User: What is the target, and where does the binder sit?

Model: It is an RNA 2',3'-cyclic phosphodiesterase from Streptomycetaceae. The site spans strands and neighboring loops, mixing aromatic side chains with many arginines and histidines. Structures and outcomes here all come from computation, with no binding measured.

User: The binder is a nanobody, numbered sequentially along its chain, as is the target.

Target: MRLFAAVLPPPAATVELAAAVAPLHALPGADQLTWTGRAGWHFTLAFYGEVEPETLPELYTRLGRAAHRNGAFQLRLKGGGTFSNRVLWAGASGGLPPMRRLAESAAAAGRRAGVSMEQHRVYTPHLTIARNRTDIDLAPYAAALATFEGQAWRAGELSLVRSNPPQPGVPGARPRYDTLTSWPLGE

Starting nanobody: QVQLQESGGGLVQPGGSLRLSCTASESILSFDAMGWYRQISGKERELVARIFIESGKTDYSDSVKGRFTITRDNTKNTVYLQMNSLKRGDTAVYYCNAERDNDGLFRDIWGQGTQVTVSS

Modelled complex:
């Protein structure tokens, strides 16, 4: 299974983001982008890739410990950006230091469970809104999100999510995400 | 750990040519984009040339269009920067870059850099 650890925004936050994203569909080229469905909106903390079934019990145990050792924190959705003219995303503000610590704990859980993981130098929290496989410039899309700021919400859970990539060669295919389990963060 | 190894930098006279190479420690087909950035002394690092791996599309800064060409060899996991008609203003440290985003975990991978000096 293709797996990752995440923080999931609550419904109230996704309502605010949906309202901010809706006008972007009127921008030139919007129908050529692959939009992430609202139900799939997430902040990835650690990417595990393809995880073997025999590794899952240890990964579950270590993620539960990682969640227990990290306290809940406040987040809000704020602004937008792009990576490589390829990923359009919404940003976060608030409890970024505890979010980065949770991301490091989730990555360590994967490594200790025996998952082969990429090392990264900087964790940049972002919520993917769309992906671009074309020559369309994403800068106007990110600019349209620049003043967006949602209300604060409590990040109180660590979730393990299954990624189901878009089926190759199927027009209009979208990524699908299934939450396998969630652990409450410590108090 | 993905590593990027650059080679081909050096000293060259104005009007000369150099070819930079960047070899990845894994298949370059796993990346969204690869390219070259440069840092001119006293300035921020800037894009020089980029290739989007899936489409093969290339992107160049205006200052190098028509003089520089980015290419790739997927079987050698290598991208190249052919630099022709070099000018003193091209003097910089050149960095290879690879980028990918795995289900919302962005990874930005850099080489150590190679010096290019254009001087008479």
């Amino acid at each position: 299974m293709r797996l990752f650890a995440a923080v999931l925004p609550p419904p109230a936050a996704t309502v605010e983001l949906a309202a901010a994203v809706a006008p972007l569909h009127a921008l030139p080229g919007a129908d050529q982008l692959t939009w992430t469905g609202r139900a799939g909106w997430h902040f990835t903390l650690a990417f595990y890739g393809e995880v073997e079934p025999e590794t899952l019990p240890e990964l579950y145990t270590r993620l539960g410990r990682a969640a227990h050792r990290n306290g809940a924190f406040q987040l809000r959705l704020k602004g937008g950006g792009t990576f490589s003219n390829r990923v359009l995303w919404a940003g976060a503000s608030g409890g970024l230091p505890p979010m980065r610590r949770l991301a490091e704990s989730a990555a360590a859980a994967g490594r200790r469970a025996g998952v082969s993981m990429e090392q990264h130098r900087v964790y940049t929290p972002h919520l993917t809104i769309a992906r671009n496989r074309t020559d369309i410039d994403l800068a106007p899309y990110a600019a349209a999100l620049a003043t967006f700021e949602g209300q604060a919400w409590r990040a109180g859970e660590l979730s393990l999510v299954r990624s189901n990539p878009p089926q190759p060669g199927v027009p209009g295919a979208r990524p699908r995400y299934d939450t396998l389990t969630s652990w409450p963060l410590g108090e | 750990q993905v590593q990027l190894q650059e080679s081909g930098g050096g000293l060259v006279q104005p009007g000369g040519s150099l070819r930079l190479s960047c070899t990845a420690s894994e298949s370059i087909l796993s990346f969204d984009a690869m390219g070259w950035y440069r840092q001119i002394s006293g300035k921020e690092r800037e894009l020089v040339a980029r290739i989007f791996i899936e489409s093969g599309k290339t992107d160049y800064s205006d200052s190098v269009k028509g003089r520089f060409t980015i290419t790739r060899d997927n079987t050698k996991n290598t991208v190249y920067l052919q630099m022709n008609s070099l000018k003193r203003g091209d003097t910089a440290v050149y960095y290879c870059n690879a980028e990918r985003d795995n289900d919302g975990l962005f990874r930005d991978i850099w080489g150590q850099g190679t010096q290019v000096t254009v001087s008479s």

What does Leu105→Phe do in CDR3?

Model: It is predicted to be advantageous and becomes the baseline. Leucine lies against the target's Thr44, Ala46, Phe47 and Tyr123. Phenylalanine keeps Phe47 and reaches Glu118 and His120 instead, suggesting that a broad ring suits this partly aromatic patch.

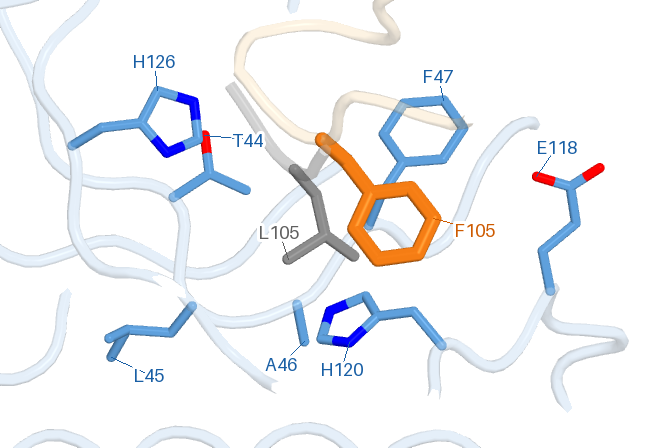
Leu105→Phe near target Phe47, Glu118 and His120, with the old side chain gray, the new one orange and target residues blue. Only one of the repeated predictions is pictured each time, with dashes for its possible hydrogen bonds; the text goes by what most predictions agree on, which may be fewer bonds.

User: And Asp59→Arg + Phe106→Tyr?

Model: The pair is predicted to be tolerated, leaving the baseline unchanged. In CDR2, arginine rests against target Asp135, which aspartate only grazes. Tyr106 retains the packing on target Phe83 and Val87 and hydrogen-bonds to Ser84, but binder Glu99 loses its own bond to that serine, perhaps cancelling the gain.

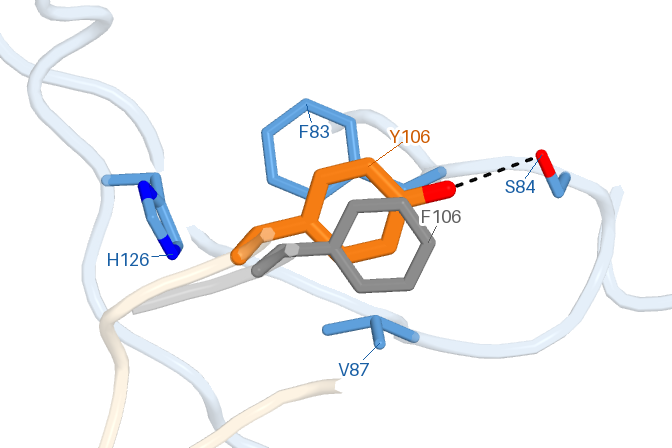
Phe106→Tyr beside target Phe83, Ser84 and Val87.

User: What about Asp32→Ile + Phe105→Tyr + Phe106→Tyr?

Model: This design is predicted to be damaging. Ile32 in CDR1 gains contact with target Arg86, and Tyr106 bonds to Ser84. However, Tyr105 trades target Glu118 and His120 for Thr44, and binder Arg50, Glu99 and Asn102 lose hydrogen bonds. No single edit can be blamed.

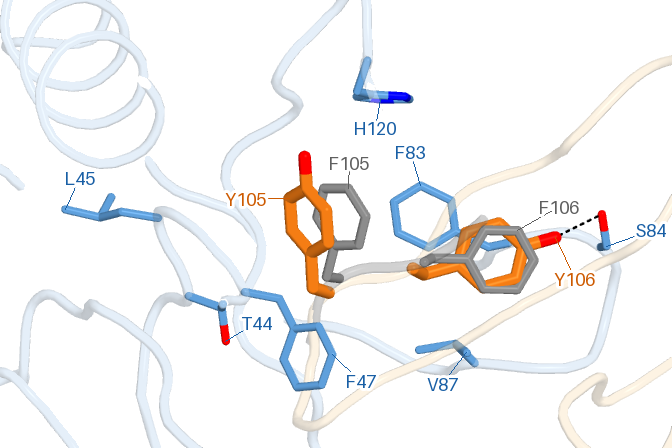
Phe105→Tyr and Phe106→Tyr among target Thr44, Phe47, Phe83 and Ser84.

User: How does Glu99→Ala + Asn102→Glu + Asp103→Tyr fare?

Model: It is predicted to be severely damaging, with no reliable placement of the binder. In the baseline, these CDR3 residues bond to the target: Glu99 to Ser84, and both Asn102 and Asp103 to Arg2. Their separate effects cannot be untangled here.

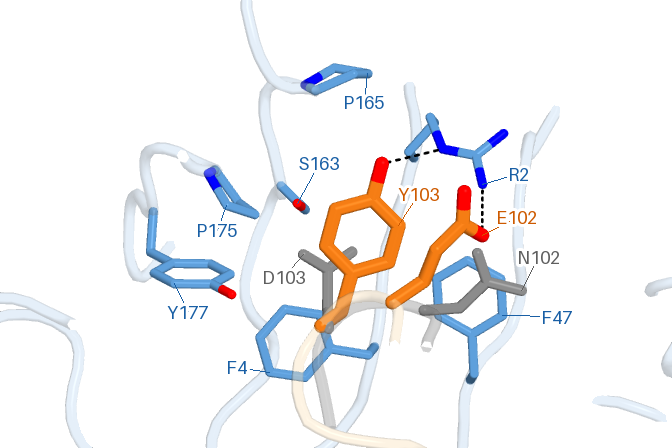
Asp103→Tyr and Asn102→Glu near target Arg2, Phe4, Phe47 and Tyr177.

User: What about Asp103→Gly alone?

Model: That too is predicted to be highly damaging, and the binding mode becomes uncertain. Asp103 forms a salt bridge with target Arg2, hydrogen-bonds to Ser163 and Tyr177, and makes backbone bonds to His42 and Thr44. Glycine removes the carboxylate and adds flexibility, probably costing the loop its anchor.

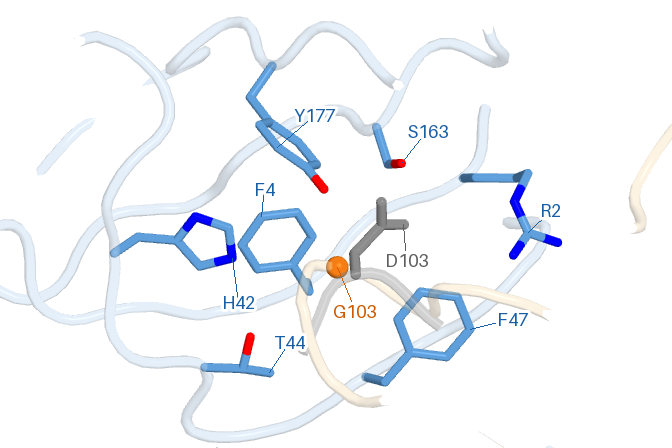
Asp103→Gly surrounded by target Arg2, His42, Thr44, Ser163 and Tyr177.

User: And Asp32→Ile + Phe106→Tyr?

Model: The combination is predicted to be damaging on this baseline. Ile32 meets target Arg86, where aspartate has no stable contact, but Tyr106 keeps only Phe83, losing Val87. Binder Arg50 also gives up its bond to the backbone of target Ser84. These losses may outweigh the new contact.

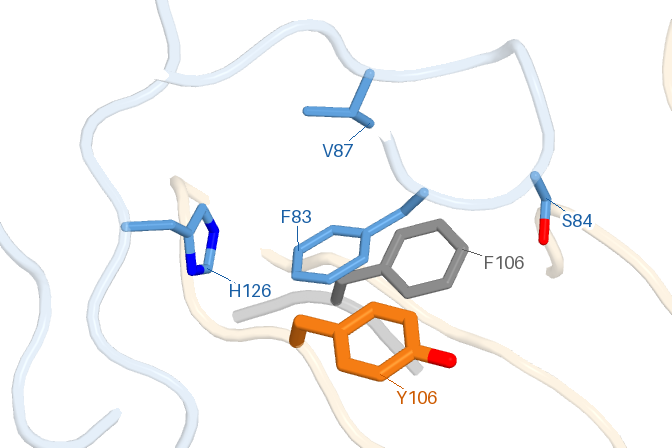
Phe106→Tyr near target Phe83, Ser84 and Val87.

User: What does Ser55→Thr do in CDR2?

Model: It is predicted to be advantageous, so Thr55 joins the baseline. Neither residue touches the target consistently here, so the contacts offer no explanation.

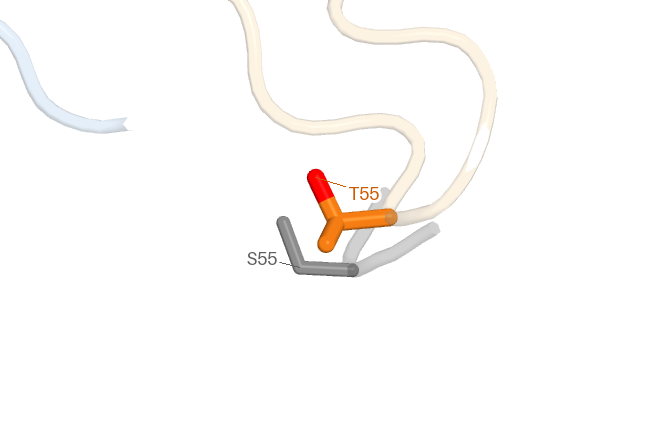
Ser55→Thr, with no target residue near enough to draw.

User: And Glu99→Asp?

Model: The shorter acid is predicted to be advantageous and is carried forward. In the current baseline, Glu99 bonds to target Ser84 and forms a salt bridge with Arg86. Aspartate drops the serine but keeps the bridge and nestles against Arg86. That closer fit may compensate for binder Glu54 losing its bridge to target Arg133.

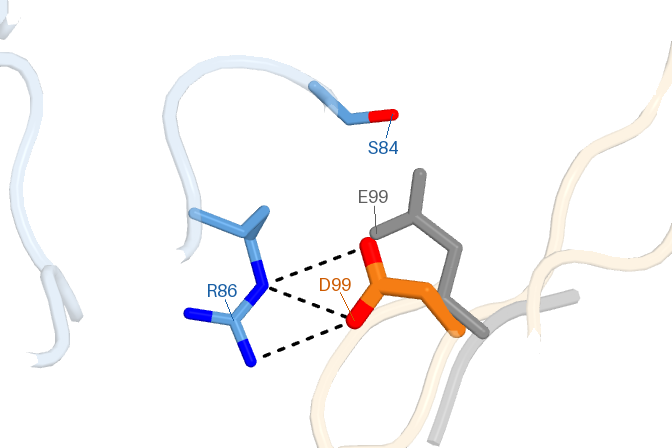
Glu99→Asp beside target Ser84 and Arg86.

User: What about Asp32→Ile + Phe106→Tyr + Arg107→Ser?

Model: Together they are predicted to be advantageous, and all enter the baseline. Ile32 replaces what is now a salt bridge to target Arg86 with packing. Tyr106 holds Phe83 and Val87, bonds to Ser84 and makes a backbone bond to His120. Ser107 hydrogen-bonds to target Glu118 in place of arginine's salt bridge. The first two edits fared worse earlier, but the baseline has also changed, so serine cannot take sole credit.

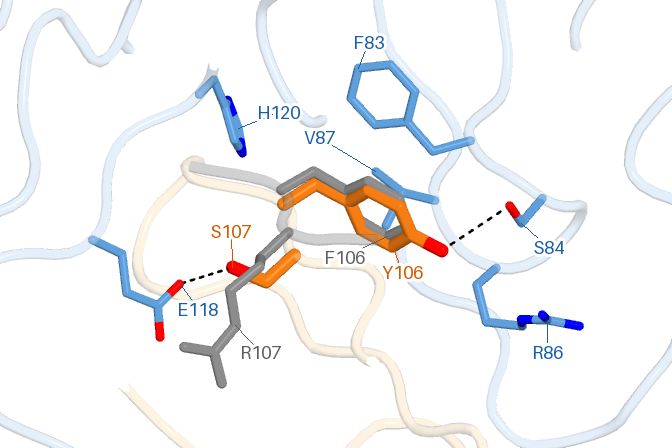
Phe106→Tyr and Arg107→Ser near target Phe83, Ser84, Glu118 and His120.

User: How does Asp99→Gln compare?

Model: It is predicted to be tolerated, and the baseline keeps aspartate. Glutamine still lies against target Arg86, with a hydrogen bond replacing the salt bridge. A polar partner for that arginine seems sufficient, even without charge.

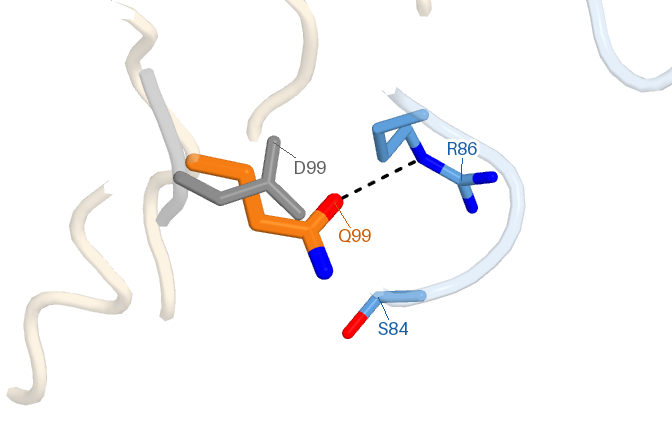
Asp99→Gln beside target Ser84 and Arg86.

User: And Arg50→His + Asp99→Asn?

Model: This pair is predicted to be advantageous, giving a new baseline. Arg50 in CDR2 forms a salt bridge with target Asp135 but sits close to the equally positive Arg86. Histidine hydrogen-bonds to both, while Asn99 swaps aspartate's bridge to Arg86 for a hydrogen bond. Relief of repulsion plausibly helps, although neither edit is isolated.

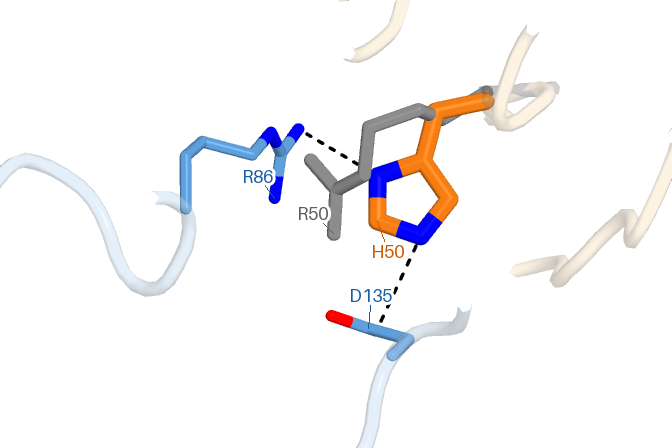
Arg50→His with target Arg86 and Asp135.

User: What happens with Ile32→His + Gly104→His?

Model: The result is predicted to be strongly damaging, with no dependable pose. In the baseline, Ile32 leans on target Arg86 and the Gly104 backbone bonds to His126. A ring may not fit where glycine sits, but either edit could contribute.

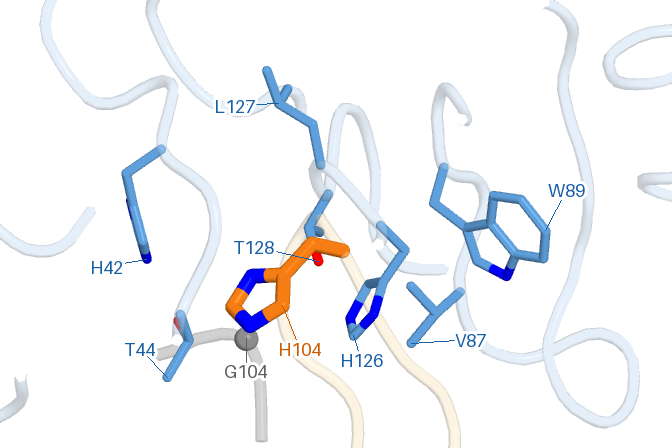
Gly104→His, overlaid on the baseline's pose, near target His42, Thr44, His126 and Thr128.

User: And Asp103→Met + Phe105→Leu?

Model: These are predicted to be very damaging. Methionine preserves the backbone bonds to target His42 and Thr44, but loses the Arg2 salt bridge and the hydrogen bonds to Ser163 and Tyr177. Leu105 loses target Glu118 and Gln119. Both changes probably cost something, given the earlier results at these positions.

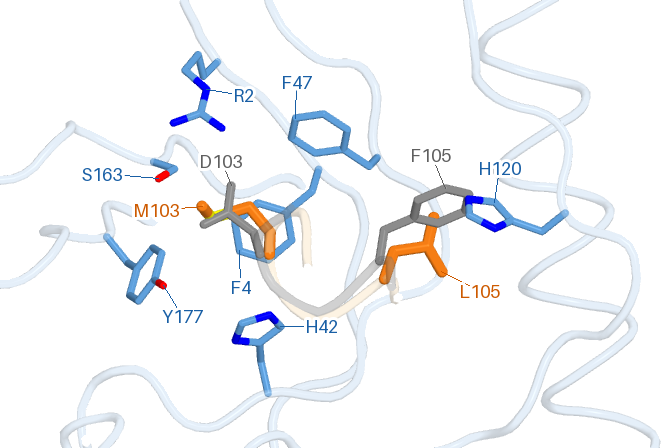
Asp103→Met and Phe105→Leu among target Arg2, Phe47, His120 and Tyr177.

User: What about Ile32→Glu?

Model: It is predicted to be severely damaging. Glutamate gains a salt bridge with target Arg133 but abandons isoleucine's packing on Arg86. Binder Ala33, His50 and Phe52 also lose contacts, suggesting that the new pairing disturbs its neighbors.

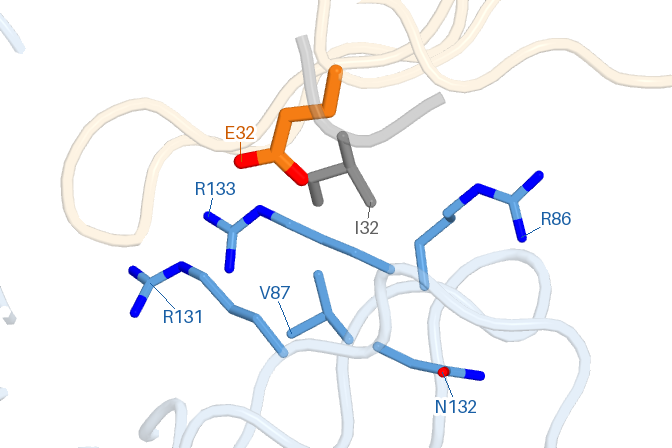
Ile32→Glu near target Arg86, Arg131 and Arg133.

User: And Glu54→Pro in CDR2?

Model: Proline is predicted to be highly damaging. It still touches target Arg133 but cannot form the salt bridge Glu54 has in this baseline. Binder Thr55 loses a bond to that arginine's backbone, and His50 loses one to target Asp135. Both the missing charge and proline's rigidity may matter.

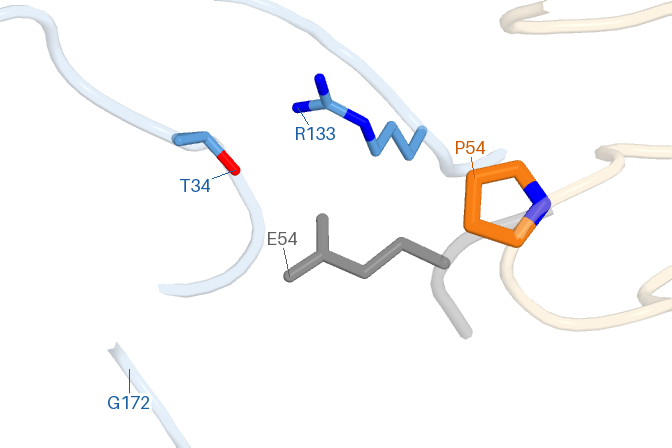
Glu54→Pro near target Thr34, Arg133 and Gly172.

User: How about Gly104→Gln + Tyr106→Asp?

Model: The design is predicted to be badly damaging, and its position on the target is unresolved. Glutamine adds bulk where the glycine backbone meets target His126, while aspartate removes the ring lying against Phe83, Arg86 and Val87. Either could be responsible.

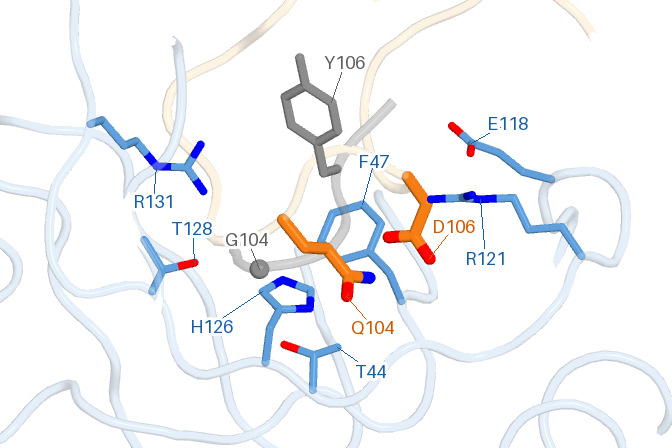
Gly104→Gln and Tyr106→Asp near target Thr44, Phe47, His126 and Arg131.

User: And Phe52→His?

Model: This edit is predicted to be damaging. Phe52 in CDR2 spreads across target Arg86 and the stretch from Asn132 to Asp135. Histidine adds hydrogen bonds to Arg86, Asp135 and the Thr134 backbone, but loses packing on Arg86 and Asn132. Broad nonpolar coverage seems more valuable here.

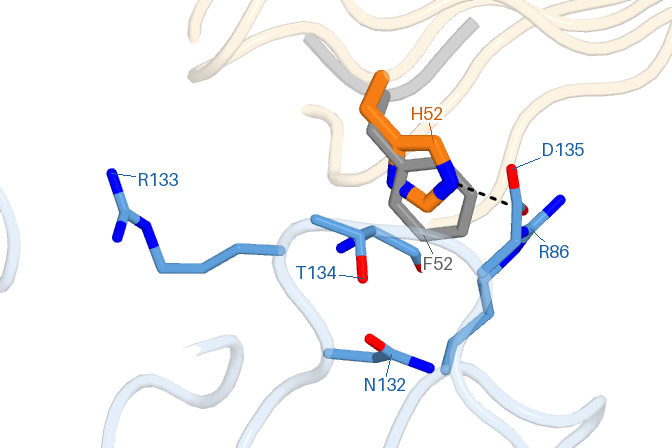
Phe52→His against target Arg86, Asn132, Arg133, Thr134 and Asp135.

User: Which design is best overall?

Model: The baseline established by Arg50→His + Asp99→Asn is predicted to be far better than the start, with a confidently modelled interface. In full, it carries Asp32→Ile + Arg50→His + Ser55→Thr + Glu99→Asn + Leu105→Phe + Phe106→Tyr + Arg107→Ser.

Final nanobody: QVQLQESGGGLVQPGGSLRLSCTASESILSFIAMGWYRQISGKERELVAHIFIETGKTDYSDSVKGRFTITRDNTKNTVYLQMNSLKRGDTAVYYCNANRDNDGFYSDIWGQGTQVTVSS

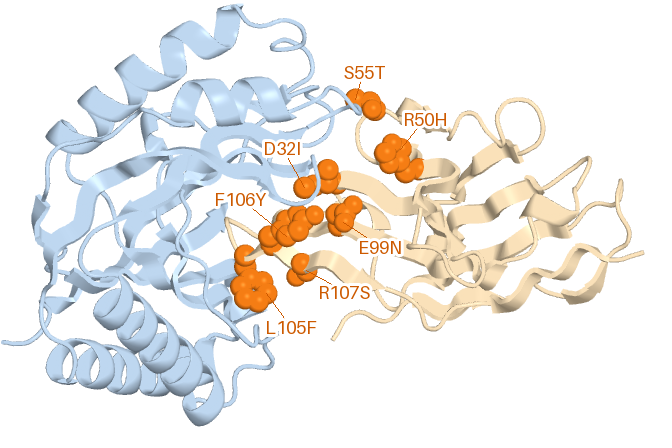
The final complex, with the target pale blue, the binder pale orange and side chains that differ from the start as orange spheres.

User: What does this target want from a binder?

Model: The predictions favor a CDR3 anchored by Asp103, its carboxylate facing target Arg2, Ser163 and Tyr177. Beside it they favor Gly104, though its replacements only appear alongside other edits, and aromatic rings at 105 and 106 against target Phe47 and Phe83.

Around target Arg86, they favor packing from binder Ile32 and Phe52, with hydrogen bonds from His50 and a polar residue at 99, which need not be charged. Binder Glu54 supplies an acid for target Arg133, with Thr55 next to it, and Ser107 meets target Glu118.

They disfavor removing the acid at 103, or placing glutamate at 32, histidine at 52 or proline at 54. A new salt bridge or hydrogen bond is no assured gain when it displaces packing, and edits that fare poorly in one setting can belong to a better design in another.